# Shaping a nanobody against PqqD

Our target is the pyrroloquinoline quinone biosynthesis peptide chaperone PqqD, from Sedimenticola.

Target sequence: MTVQDVPFNLNDRPVLNSVFLFRWEEQEQAFLLLYPEGIIKLNDSAGNILKLCDGEKTLAVIIAELKSLFGSDDIEGDIYNFMEVAHGKGWIEAKN

Starting nanobody, numbered sequentially along the chain: QVQLVESGGALVQPGGSLRLSCAASGFTLRTGATRWYRQAPGKEREWVAGIYGVGGYISYEDSVKGRFTISRDDARNTVYLQMNSLKPEDTAVYYCAKRENPFGPNERTYWGQGTQVTVSS

The predicted pose of the binder on its target:
């Protein structure tokens, strides 16, 4: 039996690290993370997840909202993968 | 060079078991998303199961929950699909797919060639 080891549990409230500004950029048609040393261009999946990481929504709520919006059986796996990657990169942290 | 190779497909009786393998070369299956899909004759390809990230989060399509198990062997760079209690409805070509860089502009999906699973008396 494989035990899943993720940086967040369902009651954590993921939040963007305050060093970043998150925005949609019309010229790039992409979501961006801006910080003092540069810009990170995100694809649509990452941007739509990060948009909900406001420090107020729990991970459980974020998953439910994204499932409702996109209707994919596979979206939950993508969300957990994003949380692992984003936390490892220092983009988000848990607020509780 | 990047390659995914599925193997293990066979003809099997209803109620039987098979283990499919997806061996990767040229990249690692330890990160990102590795998924199994299947396509039955005359039907659209459908998602079956996925294993995600270093933490190995696992999800299944409803009709295979409890019967199929996905797993990953990092040392062999291989993902498996253990299929138990097979039904005629499971007859399909099974494909392994690897999603690289899933959150950046260089996101790509790589597909294997497929392996045939036939469940018939």
């Amino acid at each position: 039996m494989t035990v899943q080891d993720v940086p967040f549990n369902l009651n954590d409230r993921p939040v963007l690290n305050s060093v970043f500004l998150f925005r949609w950029e019309e010229q790039e048609q992409a979501f961006l993370l801006l910080y003092p040393e540069g810009i990170i261009k995100l694809n649509d999946s990452a941007g739509n997840i990060l948009k909900l990481c406001d420090g107020e929504k729990t991970l459980a709520v974020i998953i439910a909202e994204l499932k409702s919006l996109f209707g994919s059986d596979d979206i939950e796996g993508d969300i957990y993968n994003f949380m692992e990657v984003a936390h490892g990169k220092g983009w988000i942290e848990a607020k509780n | 060079q990047v390659q995914l190779v599925e193997s293990g497909g066979a003809l099997v009786q209803p109620g039987g078991s098979l283990r499919l393998s997806c061996a990767a070369s040229g990249f690692t299956l330890r990160t990102g998303a590795t998924r199994w899909y299947r396509q039955a004759p005359g039907k659209e390809r459908e998602w079956v199961a996925g294993i995600y990230g270093v933490g190995g989060y696992i999800s299944y399509e409803d009709s295979v929950k409890g019967r199929f198990t996905i797993s990953r062997d990092d040392a062999r760079n291989t993902v498996y699909l253990q299929m138990n209690s097979l039904k005629p409805e499971d007859t399909a070509v099974y494909y392994c797919a690897k999603r690289e860089n899933p959150f950046g502009p260089n996101e790509r999906t790589y597909w294997g060639q497929g392996t045939q699973v036939t469940v018939s008396s």

Every effect on binding that follows is a prediction, drawn from structures that are themselves computed rather than measured.

## CDR2 and the target's acidic residues

We begin with R35Y in CDR1 and G55N in CDR2, and predicted affinity is lower. In the starting design, R35 forms a salt bridge with target D78, and the G55 backbone hydrogen-bonds to target E84. Tyrosine cannot supply that charge pairing, a plausible cost, but the variant has no reliable model. The starting design remains our template, the best design so far, on which each variant is built.

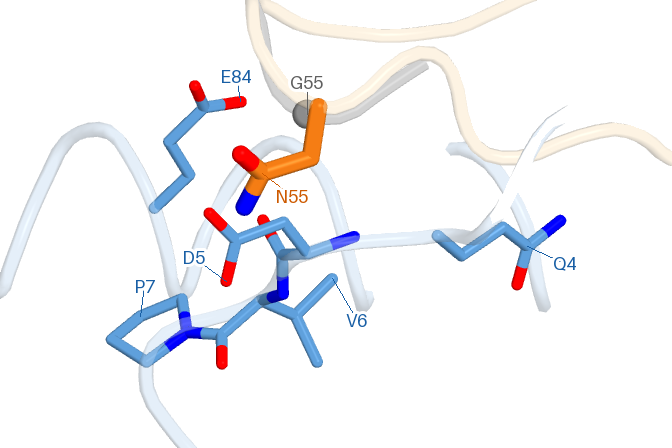
G55N, overlaid on the template's pose near target Q4, D5, V6, P7 and E84, with the old side chain gray, the new one orange and target residues blue. Here and below, any dashes link polar atoms that lie close in one sampled model; the discussion ignores those that don't recur across predictions.

Next come Y52Q and V54H, both in CDR2. Predicted affinity is again lower. The template's Y52 hydrogen-bonds to target D74 and lies against D74 and G77, while binder V54 reaches target E84 through its backbone. Glutamine may miss the ring's flat packing surface, although the new arrangement is uncertain and either replacement could be responsible.

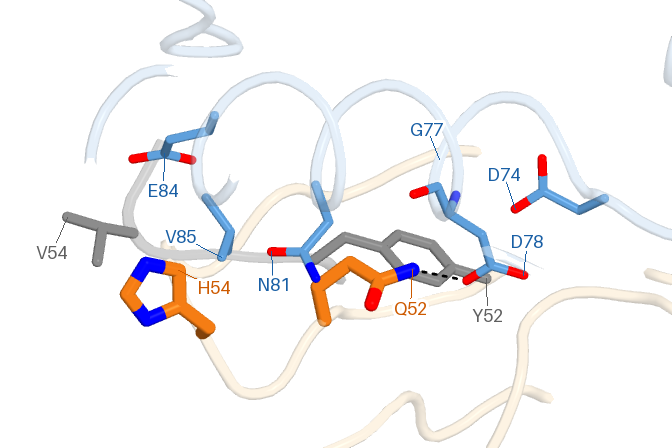
Y52Q and V54H beside target D74, G77, D78, N81, E84 and V85.

Y52W, on its own, also gives lower predicted affinity. Tryptophan is aromatic, but it is bulkier and lacks tyrosine's hydroxyl. We cannot place it dependably, so we only infer that the surface at target D74 and G77 suits tyrosine's size and hydrogen bonding.

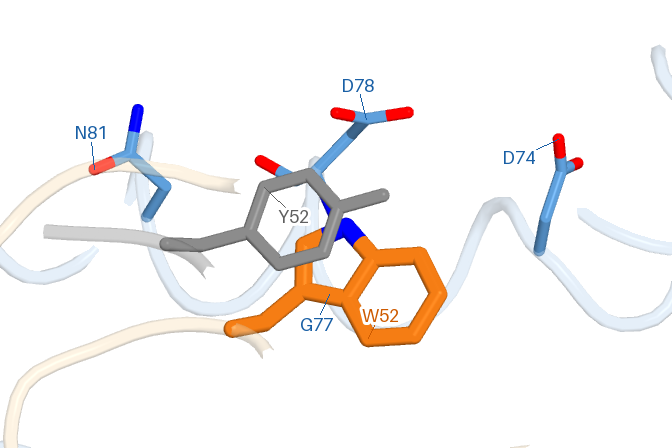
Y52W with target D74, G77, D78 and N81.

Now we pair Y57L in CDR2 with E107T in CDR3, and predicted affinity is much lower. Binder Y57 covers target E76, G77 and Y80 and hydrogen-bonds to E76; binder E107 hydrogen-bonds to target N43. Leucine has neither ring nor hydroxyl, and threonine has less reach than glutamate. Both could matter, but no clear binding geometry emerges.

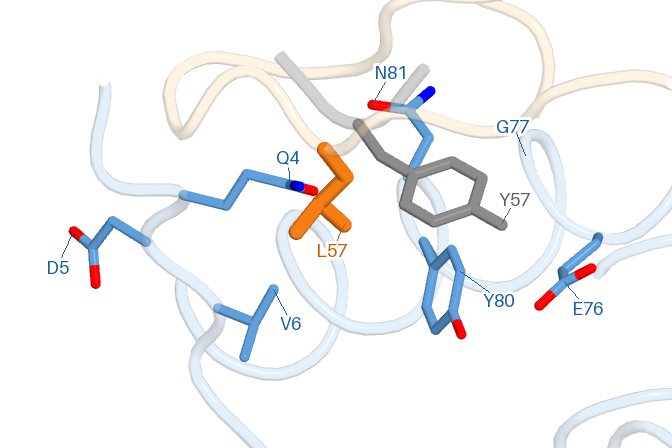
Y57L among target residues including E76, G77 and Y80.

## CDR3 at target N43

With G55S in CDR2 and F103W in CDR3, predicted affinity is higher. S55 keeps the backbone hydrogen bond to target E84 and adds a side-chain bond, a natural pairing of hydroxyl and carboxylate. W103, like the phenylalanine before it, rests against target A46, N81, F82 and V85 and bonds through its backbone to target N43. Binder Y37 also gains contact with target D73. The serine's bond is an appealing explanation, but we cannot separate the replacements. Both enter the template.

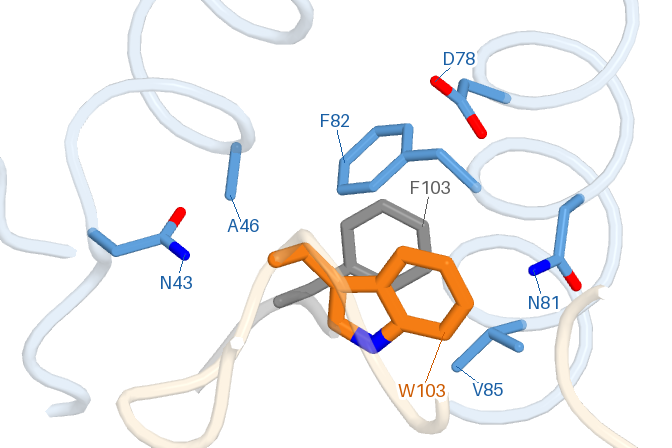
F103W with target N43, A46, D78, N81, F82 and V85.

One residue along CDR3, G104S makes predicted affinity much higher. Its own contact, a backbone hydrogen bond to target N43, is unchanged, so look at its neighbors. Binder P102 now settles against target N81, F82 and V85, while binder W103 leaves target A46, N81 and V85. Serine allows fewer backbone shapes than glycine and may favor a better seating of the loop. We carry S104 forward.

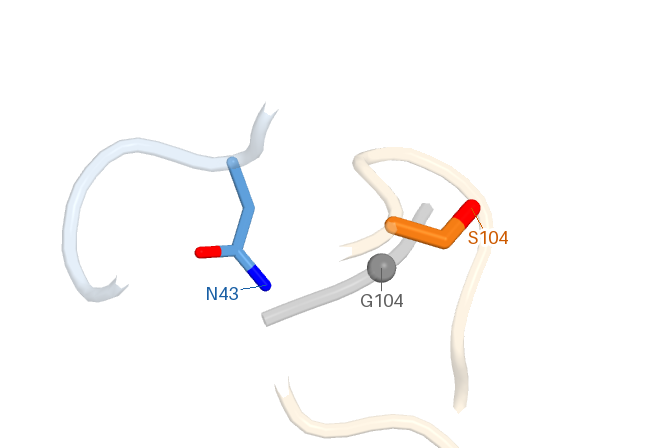
G104S next to target N43.

## CDR2 beside the target's N-terminal segment

Combining S55R in CDR2 with P102K in CDR3 leaves predicted affinity much lower. In this template, S55 sits against target D5 and V6 as well as bonding to E84, and binder P102 covers target N81, F82 and V85. Long, charged side chains may fit poorly in place of these compact ones, even with acidic residues nearby, though we have no trustworthy structure to check.

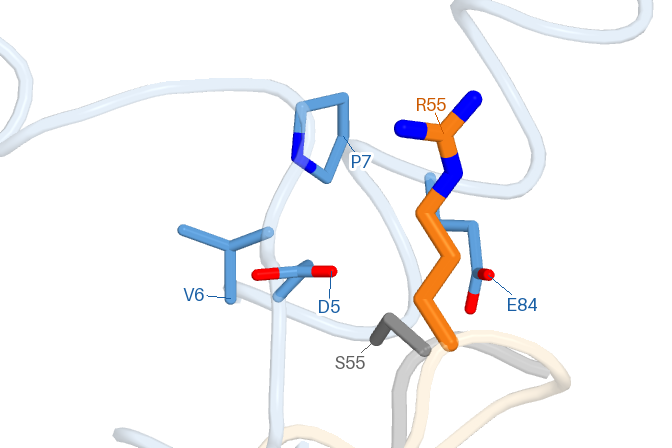
S55R near target D5, V6, P7 and E84.

Predicted affinity is also much lower for the single CDR2 replacement Y57R. The tyrosine spreads across target Q4, V6, E76, G77 and Y80; arginine retains only Y80, and binder S55 loses its contact with target V6. You might expect a salt bridge to target E76, but none appears. The ring's broad surface seems more useful here than a positive charge.

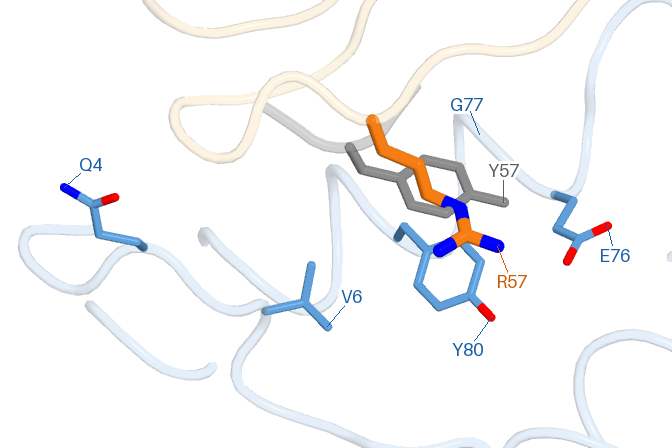
Y57R with target Q4, V6, E76, G77 and Y80.

Take A33L in CDR1 together with S55Q in CDR2: predicted affinity is far lower. Binder A33 only grazes target N81, whereas binder S55 hydrogen-bonds to target E84. Leucine may crowd the interface, or glutamine may be too long to reproduce serine's bond. The modeling leaves both positions unresolved.

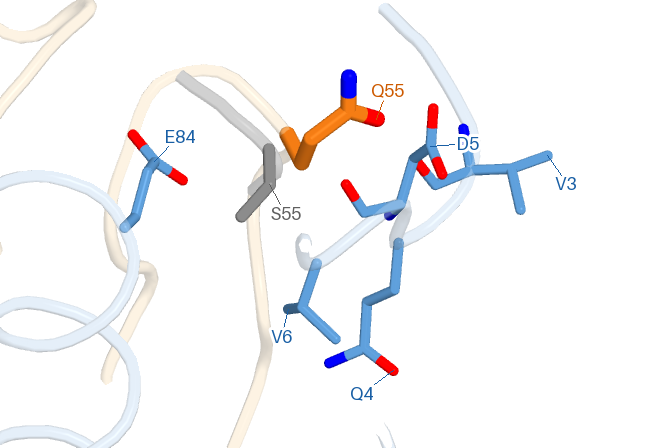
S55Q, overlaid on the template's pose, with target V3, Q4, D5, V6 and E84.

The variant carrying S55Y in CDR2 and the reversion S104G in CDR3 has lower predicted affinity. Y55 touches target V6, P7 and E84, but the hydrogen bonding to E84 is gone. G104 still bonds to target N43, yet binder P102 lifts off target N81, F82 and V85, and binder W103 gains target S45, A46 and I49. This roughly reverses the earlier shift, supporting the idea that S104 positions the loop, though both replacements may contribute to the loss.

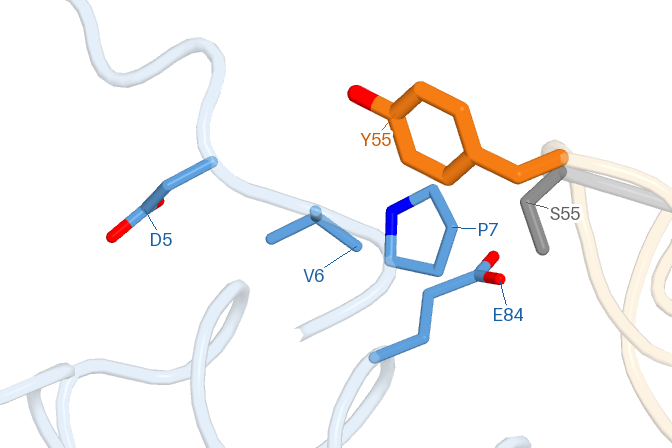
S55Y beside target D5, V6, P7 and E84.

## The target's helical face around D78 and N81

Here we change each CDR, with A33N, G53N and P102H, and predicted affinity is much lower. Binder A33 and G53 lie at the edge of contact with target N81, and G53 also brushes target E84. Larger residues may not fit there, and histidine gives up the proline ring that meets target N81, F82 and V85. Without a settled pose, these remain possibilities.

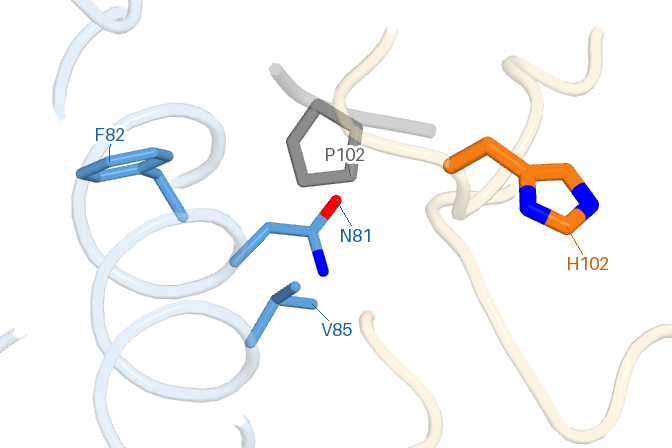
P102H, overlaid on the template's pose, with target N81, F82 and V85.

R35G in CDR1, G56T in CDR2 and S104I in CDR3 together give far lower predicted affinity. Glycine removes the side chain that pairs with target D78. Binder G56 only skims target Q4, and binder S104 bonds through its backbone to target N43; branched side chains could strain either loop. The model is too uncertain to apportion the loss.

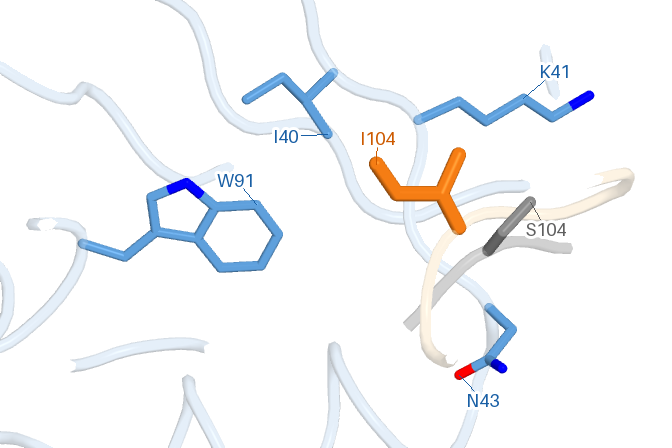
S104I near target I40, K41, N43 and W91.

For R35Y in CDR1 with R99G and P102Y in CDR3, predicted affinity is much lower. This removes arginines facing target D78, though in this template R35 makes the salt bridge and R99 is only marginally in contact. It also puts a large ring where proline fits against target N81, F82 and V85. Lost charge and crowding are both plausible, but no convincing complex is found.

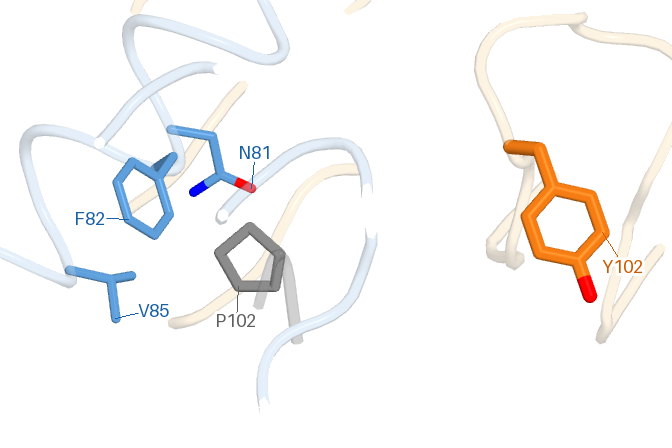
P102Y, overlaid on the template's pose, beside target N81, F82 and V85.

Back in CDR2, Y57D alone gives much lower predicted affinity. Its placement is unclear, but aspartate is probably too small to span target Q4, V6, G77 and Y80 as tyrosine does. Its charge may also be unwelcome near target E76. Since arginine fares badly too, lost ring packing is the simpler shared explanation.

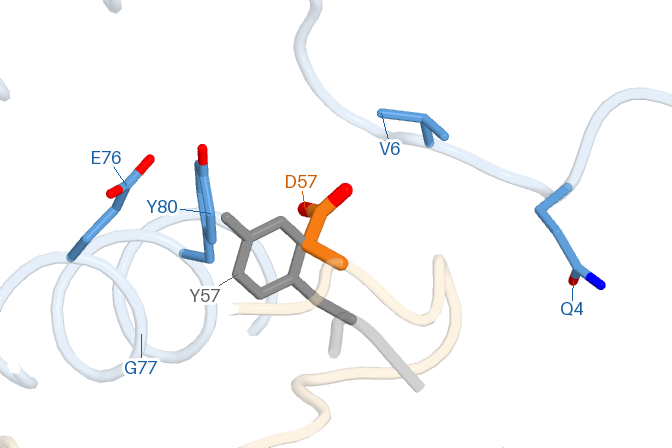
Y57D with target Q4, V6, E76, G77 and Y80.

Staying in CDR2, we try Y52D with I58T, and predicted affinity is far lower. Binder Y52 hydrogen-bonds to target D74 and leans on D74, G77 and N81; the backbone of binder I58 bonds to target Q4. Aspartate would trade the ring for a negative charge beside another. That is a chemical inference, with no firm model behind it, and I58T may contribute.

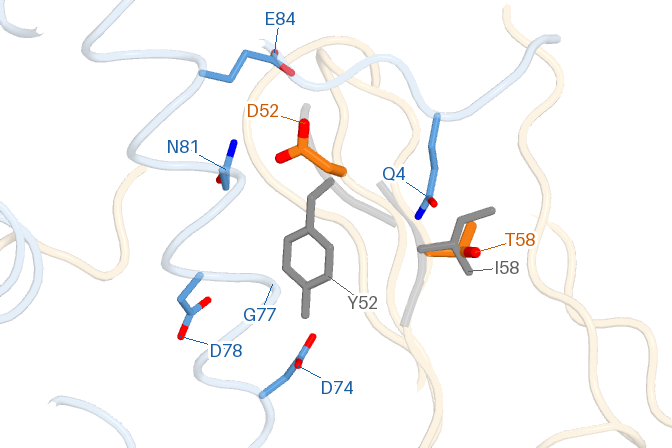
Y52D and I58T, overlaid on the template's pose, with target Q4, D74, G77, D78, N81 and E84.

G32A in CDR1, joined by G53A and S59I in CDR2, yields much lower predicted affinity. Both glycines lightly touch target N81, and binder S59 hydrogen-bonds to target D74. Isoleucine cannot make that side-chain bond, and even a methyl group may be awkward where glycine sits. The variant's own contacts cannot be assigned.

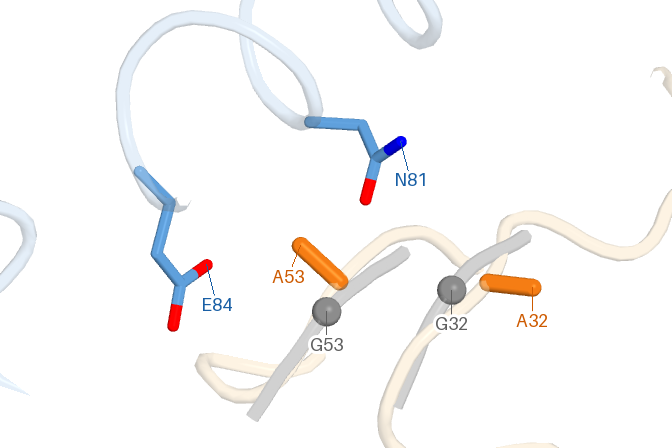
G53A and G32A near target N81 and E84.

## The aromatic contacts at target F82 and Y80

Within CDR3, we now make W103F, N106D and R108K, and predicted affinity is higher. In the template, W103 lies among target I40, L42, F82, K89 and W91, with a main-chain hydrogen bond to the backbone of target N43. F103 keeps all of this, adding target V85 and further backbone bonding to N43. Binder P105 also gains contact with target N43.

The smaller ring may suit this largely hydrophobic patch better. Binder positions 106 and 108 have no persistent target contact before or after, but we cannot exclude indirect effects. All three replacements join the template.

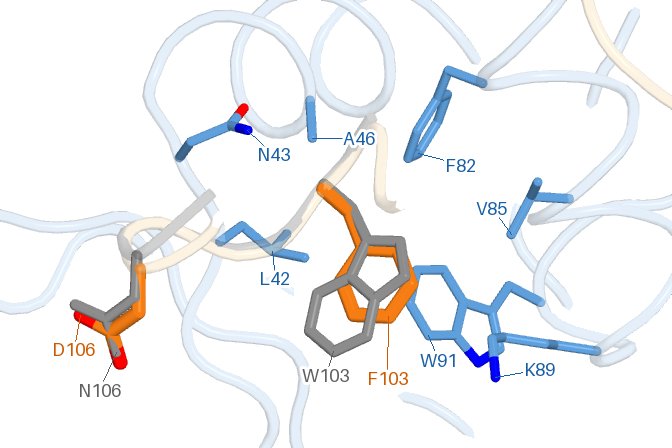
W103F and N106D, with target L42, N43, A46, F82, V85, K89 and W91.

Predicted affinity with Y57I and I58D, neighbors in CDR2, is much lower. Y57 now contacts target Q4, V6, G77 and Y80, whereas isoleucine reaches only target P7 and Y80. D58 loses the faint contact that I58 has with target Q4, and binder S55 again parts from target V6. Hydrophobic character alone appears not to replace the tyrosine, although the aspartate may share the blame.

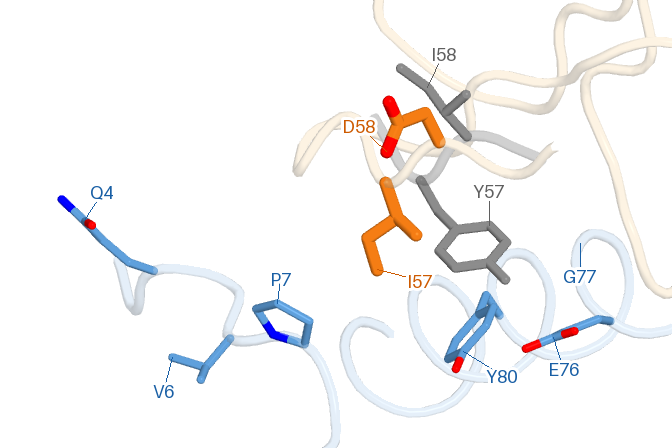
Y57I and I58D beside target Q4, V6, P7, E76, G77 and Y80.

The CDR2 replacements G53Y, V54R and Y57N make predicted affinity far lower. Tyrosine adds bulk where G53 just reaches target N81 and E84. V54 bonds to target E84 through its backbone, so arginine's charge need not help, and asparagine removes the ring lying on target Y80. With no dependable pose, we cannot say which matters most.

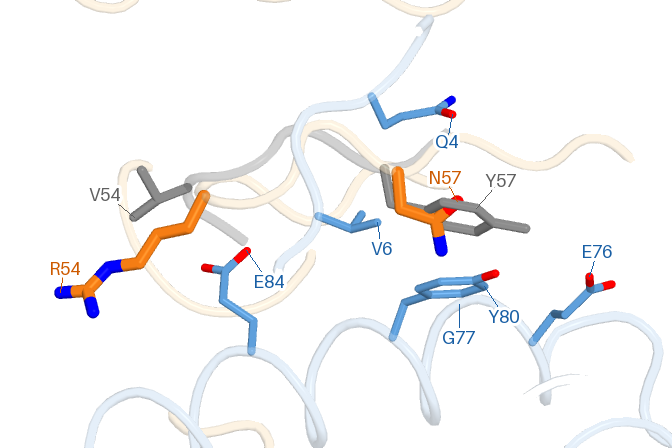
Y57N and V54R, overlaid on the template's pose, with target Q4, V6, E76, G77, Y80 and E84.

## The whole interface

The best design overall carries G55S, G104S, N106D and R108K, with position 103 back at its original phenylalanine. Its predicted affinity is much higher than that of the starting design, and its interface is modeled with confidence.

Final nanobody: QVQLVESGGALVQPGGSLRLSCAASGFTLRTGATRWYRQAPGKEREWVAGIYGVSGYISYEDSVKGRFTISRDDARNTVYLQMNSLKPEDTAVYYCAKRENPFSPDEKTYWGQGTQVTVSS

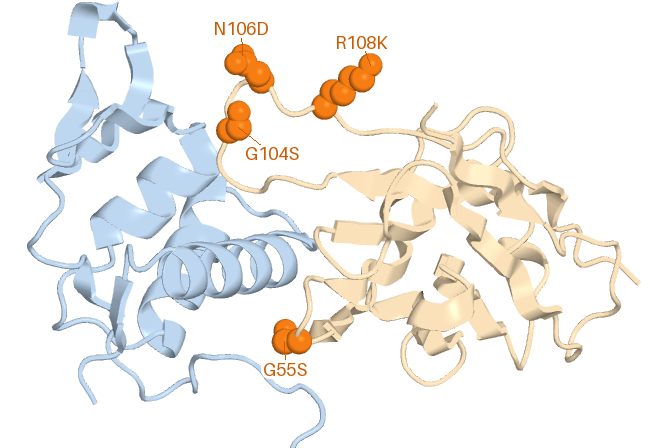
The final complex, with the target pale blue, the binder pale orange and side chains that differ from the start as orange spheres.

So what does this target want from a binder? In CDR3, the predictions favor a backbone that hydrogen-bonds to target N43, with compact P102 against target N81, F82 and V85, and aromatic F103 among target I40, L42, F82 and W91. Serine at binder position 104 gives the clearest isolated gain, apparently by arranging its neighbors.

In CDR2, they favor tyrosine at 52, against target D74 and G77, and at 57, bridging the target's N-terminal segment and Y80. Between them, the binder's V54 backbone and small, polar S55 hydrogen-bond to target E84. In CDR1, positively charged R35 pairs with target D74 and D78, and framework W47 adds contact with target D73 and D74, though neither binder residue is tested alone.

The predictions argue against replacing either tyrosine, even with tryptophan at 52. More tentatively, because these replacements come in combinations, they disfavor removing R35, replacing P102, or adding bulk at binder positions 32, 33, 53, 55 and 104 beyond the small residues now there.